# Design review of a minibinder for the Meloidogyne COX assembly mitochondrial protein

The target was the COX assembly mitochondrial protein from Meloidogyne.

Target sequence, possibly a single domain: MQQQDIQSEYETKHPFVINTLTDSHDSIRERKEGEIVYDERRKKWYRVKKTMYPTHVTVGPHNLGDPDDTFLRKYESNVLIPDILAKRIEKNECRETFMEFAECMRDGGAFTGTHNCRPFYKKFQDCKVEKFRDPNLRKEVTDEFIKDRSEFRKTGLDENYRVFERYLKWKEEQLLKEKQEHKENKNDKTF

Starting binder sequence: MDEAEFFIEFLILLLRFFEDPEEVLEFLEEMYNNSDEDGKPYIREIMRMIANGEFLPPFFEPID

Modelled complex:
Amino acid sequence: MQQQDIQSEYETKHPFVINTLTDSHDSIRERKEGEIVYDERRKKWYRVKKTMYPTHVTVGPHNLGDPDDTFLRKYESNVLIPDILAKRIEKNECRETFMEFAECMRDGGAFTGTHNCRPFYKKFQDCKVEKFRDPNLRKEVTDEFIKDRSEFRKTGLDENYRVFERYLKWKEEQLLKEKQEHKENKNDKTF
Amino acid sequence: MDEAEFFIEFLILLLRFFEDPEEVLEFLEEMYNNSDEDGKPYIREIMRMIANGEFLPPFFEPID
């Protein structure tokens, strides 16, 4: 079947038009898996896909995979988990050696620091190498990844959306606090 | 690693560690105060670049 024939068939039957720049995520989520839509922003036809995984392995309450499955795909074990591990090592496991290095640089200044702080840099790098090879730490990060993936498969919300939702709640609460403070200041002139 | 490369490596680590540009700027302000007069202009220029969003990961080279 030629590309023009396929495009014409979808255009004449029931084209569902979206705009990924302006439409809300909720309106897009109402589309069914496999439904054909036209995106006005990109001027292209798309097939709706509600999971990052291939369709033939999609199960679970949001078609994101089985929440109880603990199997790791090669991309997850070879790319995602090592990246998470490296970040955790820099921020948590080797935090003390990084802070010793950073404080040396801060106290020494731009040029003296670069000369005198190299032993602290080496200590930090040695800590990172040692921790990256630690099988217990890798197992802990792996277990956390599987737990986070299970939660994502259950709820349909990744960590970025949950963090963003918490930020919106916090911002709304700050705006309400500012309104309340303005009302109190108007009514209390002795203050 | 030469001095310039080492300093750039340090800046990359600092930006990854703190994530919030305001924390990085506070750190660099103290480093500025501790720097010799020859070093202060370099710290000030880097602080200006970060404050203006010009110092982005990954770092870009200008195209001639």

All structures were predicted, and each shift in binding came from a computational model's assessment of them, not from measurement.

1. Changing binder Phe17 to Asn increased predicted affinity. In helix 1, the phenylalanine had rested against target Lys91, Arg95, Phe98 and Met99. Asparagine stayed against Phe98 and hydrogen-bonded to target Glu90 and the Arg95 backbone, while binder Phe18 settled onto target Phe98 and Met99. The smaller, polar residue probably suited its charged neighbours and made room for Phe18, outweighing the salt bridges lost by binder Glu3 and Glu19. Asn17 became part of the parent sequence.

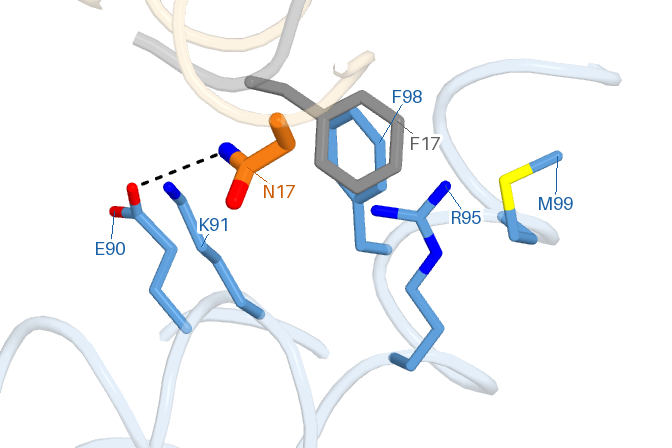
Phe17 (gray) to Asn (orange), with target Glu90, Lys91, Arg95, Phe98 and Met99 in blue. Throughout, dashed lines are the polar contacts of just the one model drawn; the text counts only contacts that most of the models share.

2. Binder Phe10 to Tyr scored about level with the parent sequence and was not kept. This helix 1 ring still lay against target Phe101, Ala102 and Met105, and the new hydroxyl hydrogen-bonded to the Ala102 backbone. That bond may only have repaid the cost of placing a polar group in hydrophobic surroundings.

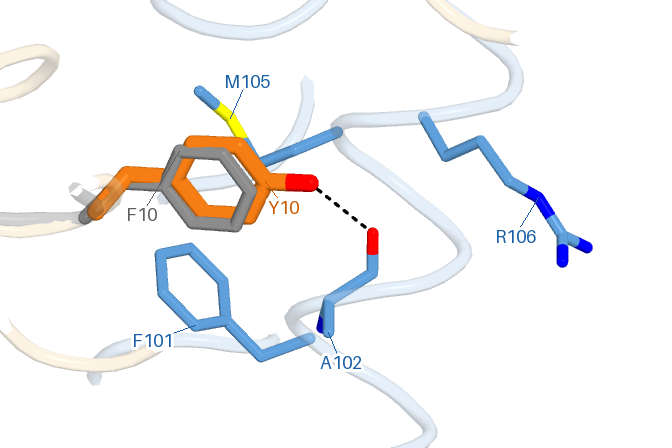
Phe10 to Tyr, with target Phe101, Ala102, Met105 and Arg106.

3. Binder Met31 to Arg brought a large predicted loss. From helix 2, methionine had fitted against target Met105, Arg106 and Gly109. The variant could not be placed reliably on the target, so its contacts were unknown. A bulky positive side chain was plausibly a poor match for a snug site beside Arg106.

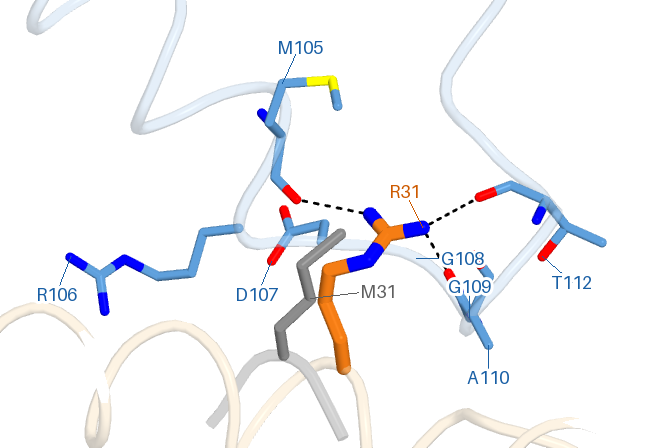
Met31 to Arg, with target residues including Met105, Arg106, Gly109 and Ala110.

4. Binder Glu3 to Asp, together with Glu19 to Asp, left predicted affinity essentially unchanged, and neither was adopted. In helix 1, residue 3 traded a hydrogen bond to target His115 for contact with Thr114 and a salt bridge to Arg118. Loop residue 19, previously without a stable partner, only grazed target Lys91. The exchange of polar contacts may have been roughly even.

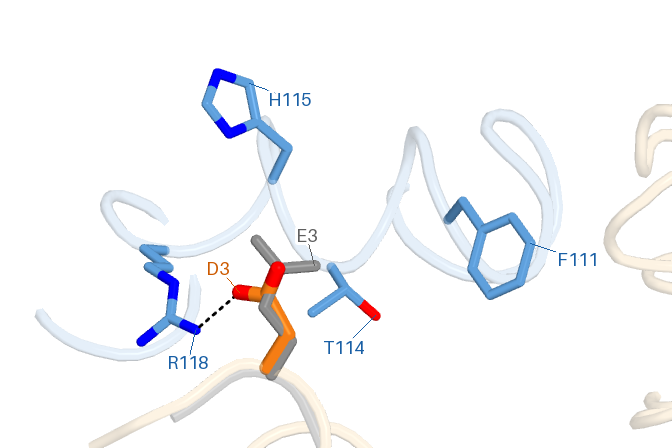
Glu3 to Asp, with target Phe111, Thr114, His115 and Arg118.

5. With binder Phe6 changed to Ala, the modelled interface deteriorated. The helix 1 ring had reached target Phe101, Met105, Thr114, Arg118 and Tyr121, whereas alanine touched only Thr114. Binder Met1 and Glu9 also lost hydrogen bonds to the target. New contacts from binder Leu13 apparently could not replace a large ring in this mostly hydrophobic patch.

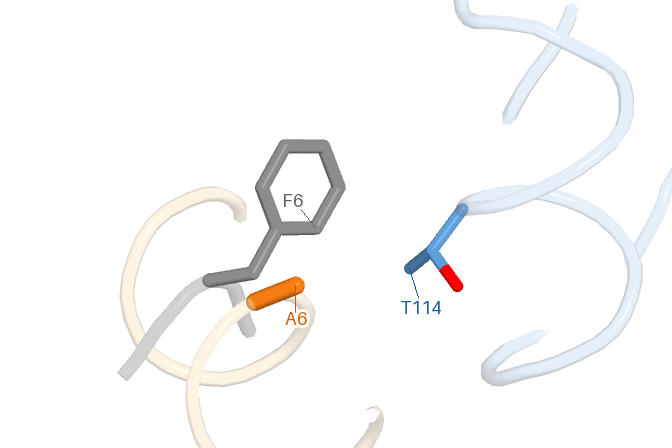
Phe6 to Ala beside target Thr114, with the old binder laid onto the new pose.

6. Binder Met31 to Ala scored far below the parent sequence. Alanine kept contact with target Arg106 but fell short of Met105 and Gly109. Taken with trial 3, this suggested that the site needed a side chain both long enough to fill it and nonpolar.

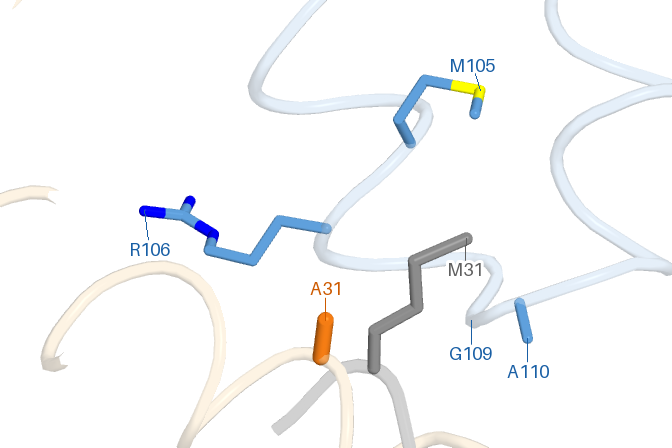
Met31 to Ala, with target Met105, Arg106, Gly109 and Ala110.

7. Changing binder Glu22 to Ala made no appreciable difference to predicted affinity, and the parent sequence stood. Neither side chain at this helix 2 position held a lasting contact with the target, so the charge appeared dispensable.

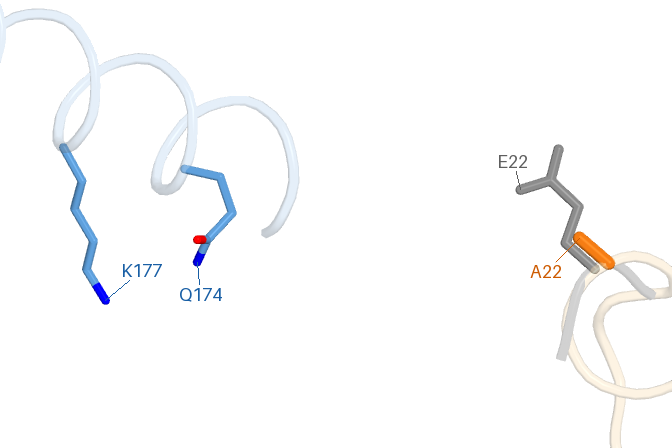
Glu22 to Ala, with target Gln174 and Lys177.

8. Binder Phe18 to Tyr was inferior by the score. In the loop after helix 1, phenylalanine had covered target Phe98 and Met99, but tyrosine merely brushed Met99. The hydroxyl probably kept the ring from seating on this nonpolar surface, and a regained salt bridge between binder Glu3 and target Arg118 did not compensate.

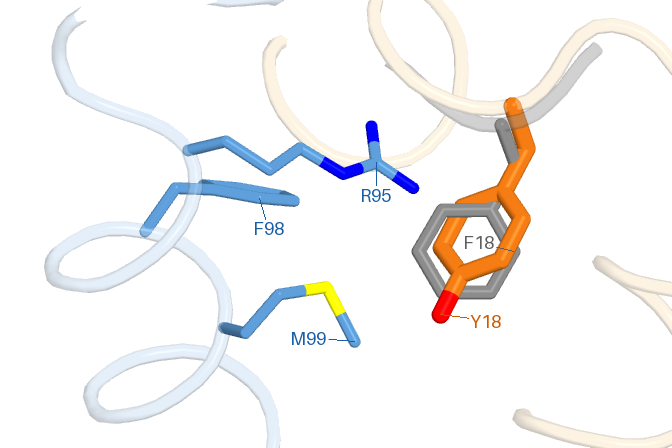
Phe18 to Tyr, with target Arg95, Phe98 and Met99.

9. Pairing binder Phe6 to Arg with Tyr42 to Gly decreased predicted affinity sharply. Arg6 kept only target Thr114 from the ring's packing partners and put positive charge near target Arg118. Gly42, in helix 3, gave up the contact with target Phe111 and may have loosened the helix. Both changes looked harmful, but the trial could not apportion the loss.

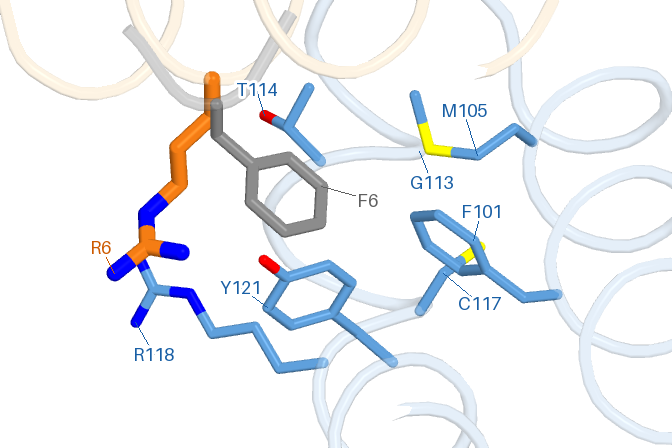
Phe6 to Arg, with target residues including Phe101, Met105, Thr114, Arg118 and Tyr121.

10. Binder Phe10 to His and Ile63 to Phe together gave a predicted loss. His10 kept target Phe101 and reached Tyr121, but let go of Ala102 and Met105. In the binder's C-terminal loop, Phe63 met target Phe164, where isoleucine had held no regular contact. The smaller, more polar ring at position 10 was the likelier cause, although it was not tested alone.

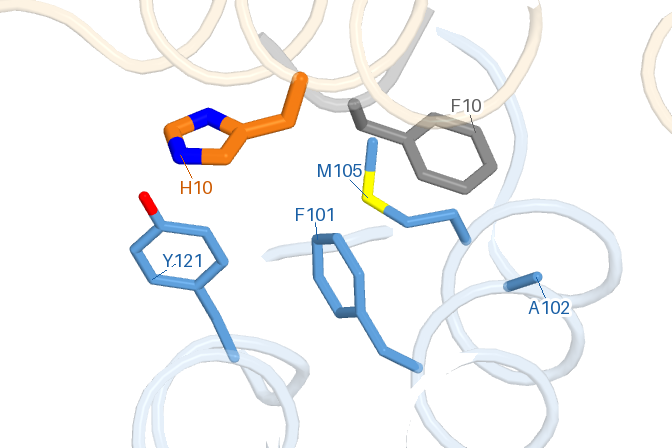
Phe10 to His, with target Phe101, Ala102, Met105 and Tyr121.

11. Binder Pro21 to Val was comparable to the parent sequence by the score and was not retained. Neither residue engaged the target from this position in helix 2, and minor contact changes along helix 1 had no evident net effect.

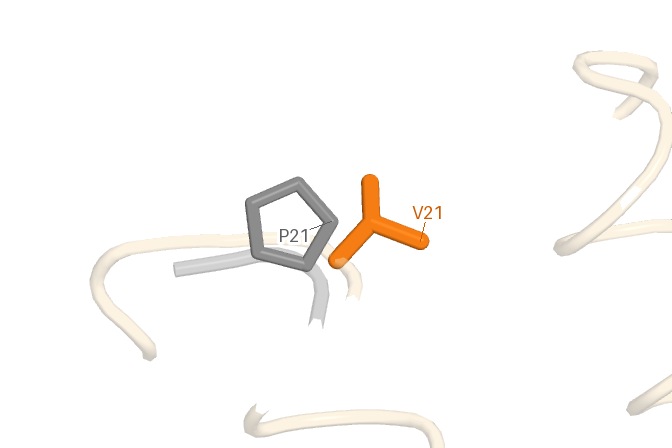
Pro21 to Val, with the old binder laid onto the new pose and no target residue near enough to draw.

12. When binder Phe27 was changed to Lys, predicted affinity fell steeply. The helix 2 ring had leaned on target Ala102 and Arg106, and the variant yielded no dependable bound arrangement. Lysine presumably sacrificed a flat packing surface while bringing a like charge toward Arg106.

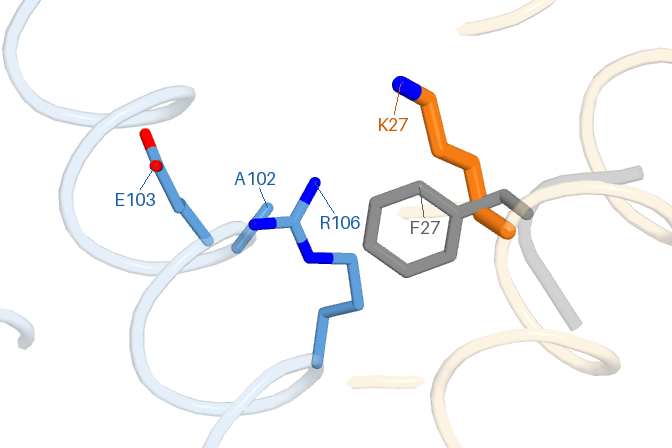
Phe27 to Lys, with target Ala102, Glu103 and Arg106.

13. Binder Leu13 to Phe, combined with Phe60 to Ile, made the modelled interface deteriorate greatly. In helix 1, residue 13 kept target Phe124 but exchanged Tyr121 for Glu90, while loop residue 60 lost target Tyr167 and Trp170. The binder as a whole also shifted. Crowding by the larger Phe13, loss of aromatic packing at position 60, or both could have been responsible.

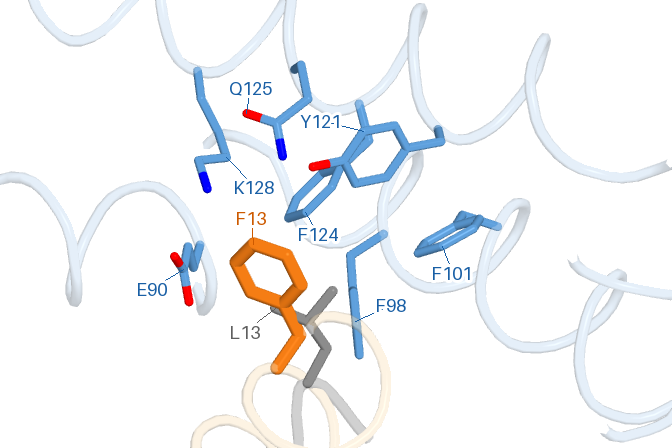
Leu13 to Phe, with target residues including Glu90, Phe98, Phe101, Tyr121 and Phe124.

14. Binder Ala51 to Ser produced no clear predicted gain or loss and was set aside. This helix 3 position had no persistent target partner in either form. The hydrogen bond from binder Glu3 to target His115 disappeared, which suggested that it contributed little.

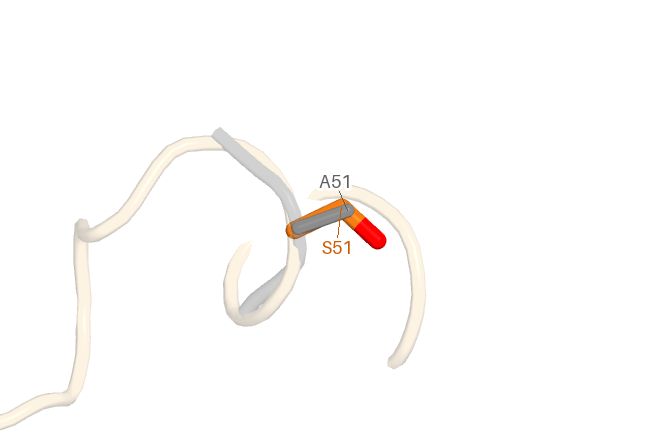
Ala51 to Ser, with the old binder laid onto the new pose and no target residue within drawing range.

15. The variant carrying binder Phe7 to Asn and Arg16 to His, both in helix 1, scored far below the parent sequence. Asn7 stayed against target Thr114 and added a hydrogen bond to it. Arg16 had formed a salt bridge with target Glu90, albeit near the like charge of Lys128, whereas histidine only skimmed target Lys91. Losing that bridge or the hydrophobic bulk of Phe7 may have outweighed the new bond, but neither change was isolated.

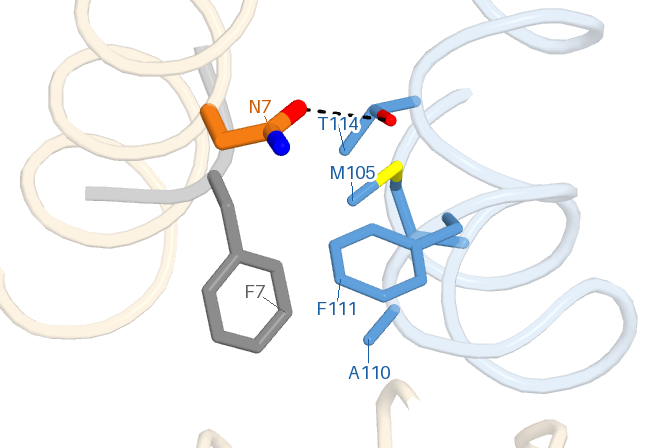
Phe7 to Asn, with target Met105, Ala110, Phe111 and Thr114.

16. Binder Phe27 to Tyr with Asn34 to His, both in helix 2, led to a large predicted loss. Tyr27 preserved the contacts with target Ala102 and Arg106 and added a hydrogen bond to Glu103. His34, like asparagine, bonded to the target's Arg106 backbone and touched Asp107. Elsewhere, binder Leu13 left target Tyr121 and binder Phe18 left target Phe98, but the contacts did not readily explain so large a decline.

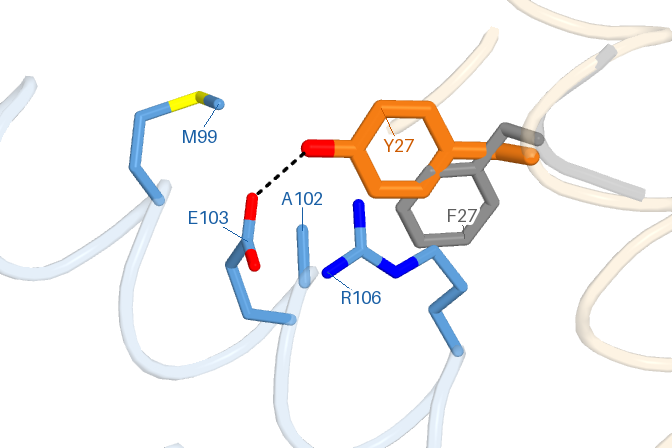
Phe27 to Tyr near target Met99, Ala102, Glu103 and Arg106, with the old binder laid onto the new pose.

17. Changing binder Tyr42 to Asp decreased predicted affinity. Tyrosine had lain against target Phe111, and the short, charged aspartate made no lasting contact, which pointed to a need for nonpolar surface there. Added contacts between the binder's C-terminal loop and target Tyr161, Val163 and Phe164 did not make up the difference.

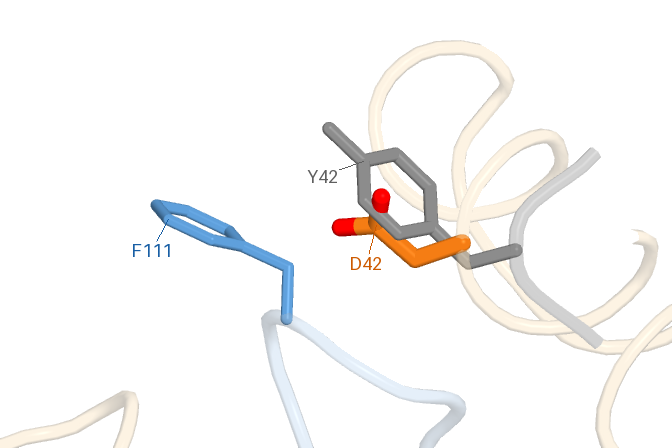
Tyr42 to Asp, with target Phe111.

18. Binder Glu3 to Asp together with Pro62 to Trp improved the modelled interface, and both were kept. Asp3 again exchanged the hydrogen bond to target His115 for contact with Thr114 and a salt bridge to Arg118, and binder Leu13 gained contact with target Glu90. In the C-terminal loop, Pro62 had grazed target Tyr167, while tryptophan found no stable partner. Asp3 had made the same contacts in trial 4 without a net gain, so the contacts did not fully explain this result, and neither change could be credited alone.

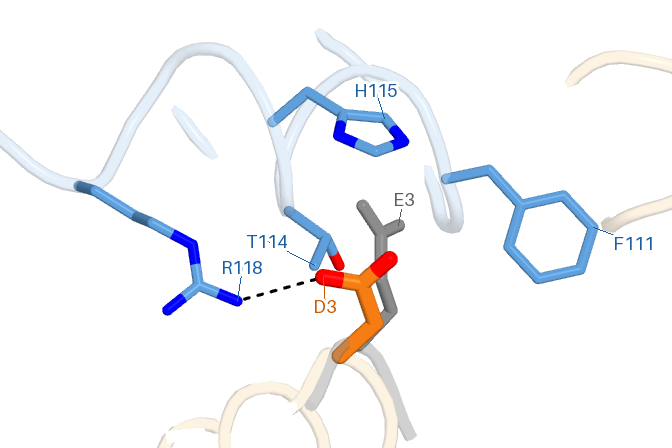
Glu3 to Asp, alongside target Phe111, Thr114, His115 and Arg118.

The best design was that of trial 18, carrying Glu3 to Asp, Phe17 to Asn and Pro62 to Trp. It scored above the starting binder, and its interface was predicted with confidence.

Final binder sequence: MDDAEFFIEFLILLLRNFEDPEEVLEFLEEMYNNSDEDGKPYIREIMRMIANGEFLPPFFEWID

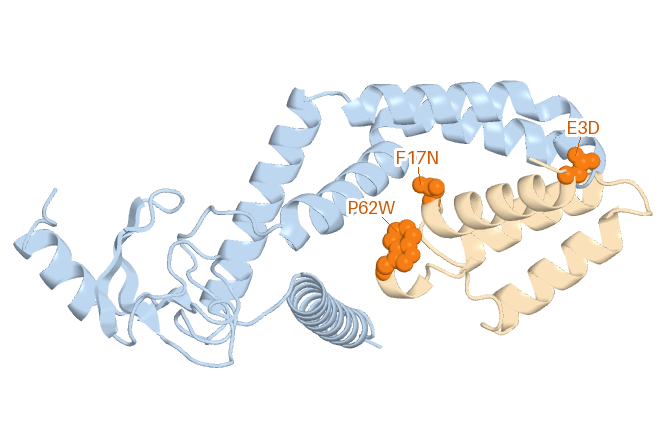
The final complex, with the target pale blue, the binder pale orange and the side chains that differ from the start as orange spheres.

Overall, the predictions favored a hydrophobic binder face over target Phe98, Met99, Phe101, Ala102 and Met105. They preferred phenylalanine at binder positions 6, 18 and 27, phenylalanine or tyrosine at 10, and a long nonpolar methionine at 31, with an aromatic residue at 42 against target Phe111. Around that core, they favored a small polar asparagine at 17, bonded to target Glu90 and Arg95. The best design also held salt bridges from binder Asp3 to target Arg118 and from binder Arg16 to target Glu90. These binder positions, like Phe7, Leu13, Asn34 and Phe60, were varied only in pairs, so their individual value remained uncertain.

The predictions disfavored trimming binder positions 6 or 31 to alanine, placing positive charge at 6, 27 or 31 beside the target's arginines, adding a hydroxyl at 18, and putting an acid at 42. An extra hydrogen bond did not by itself assure a predicted gain. Binder positions 21, 22 and 51, which had no lasting target contacts, each tolerated the one substitution tried.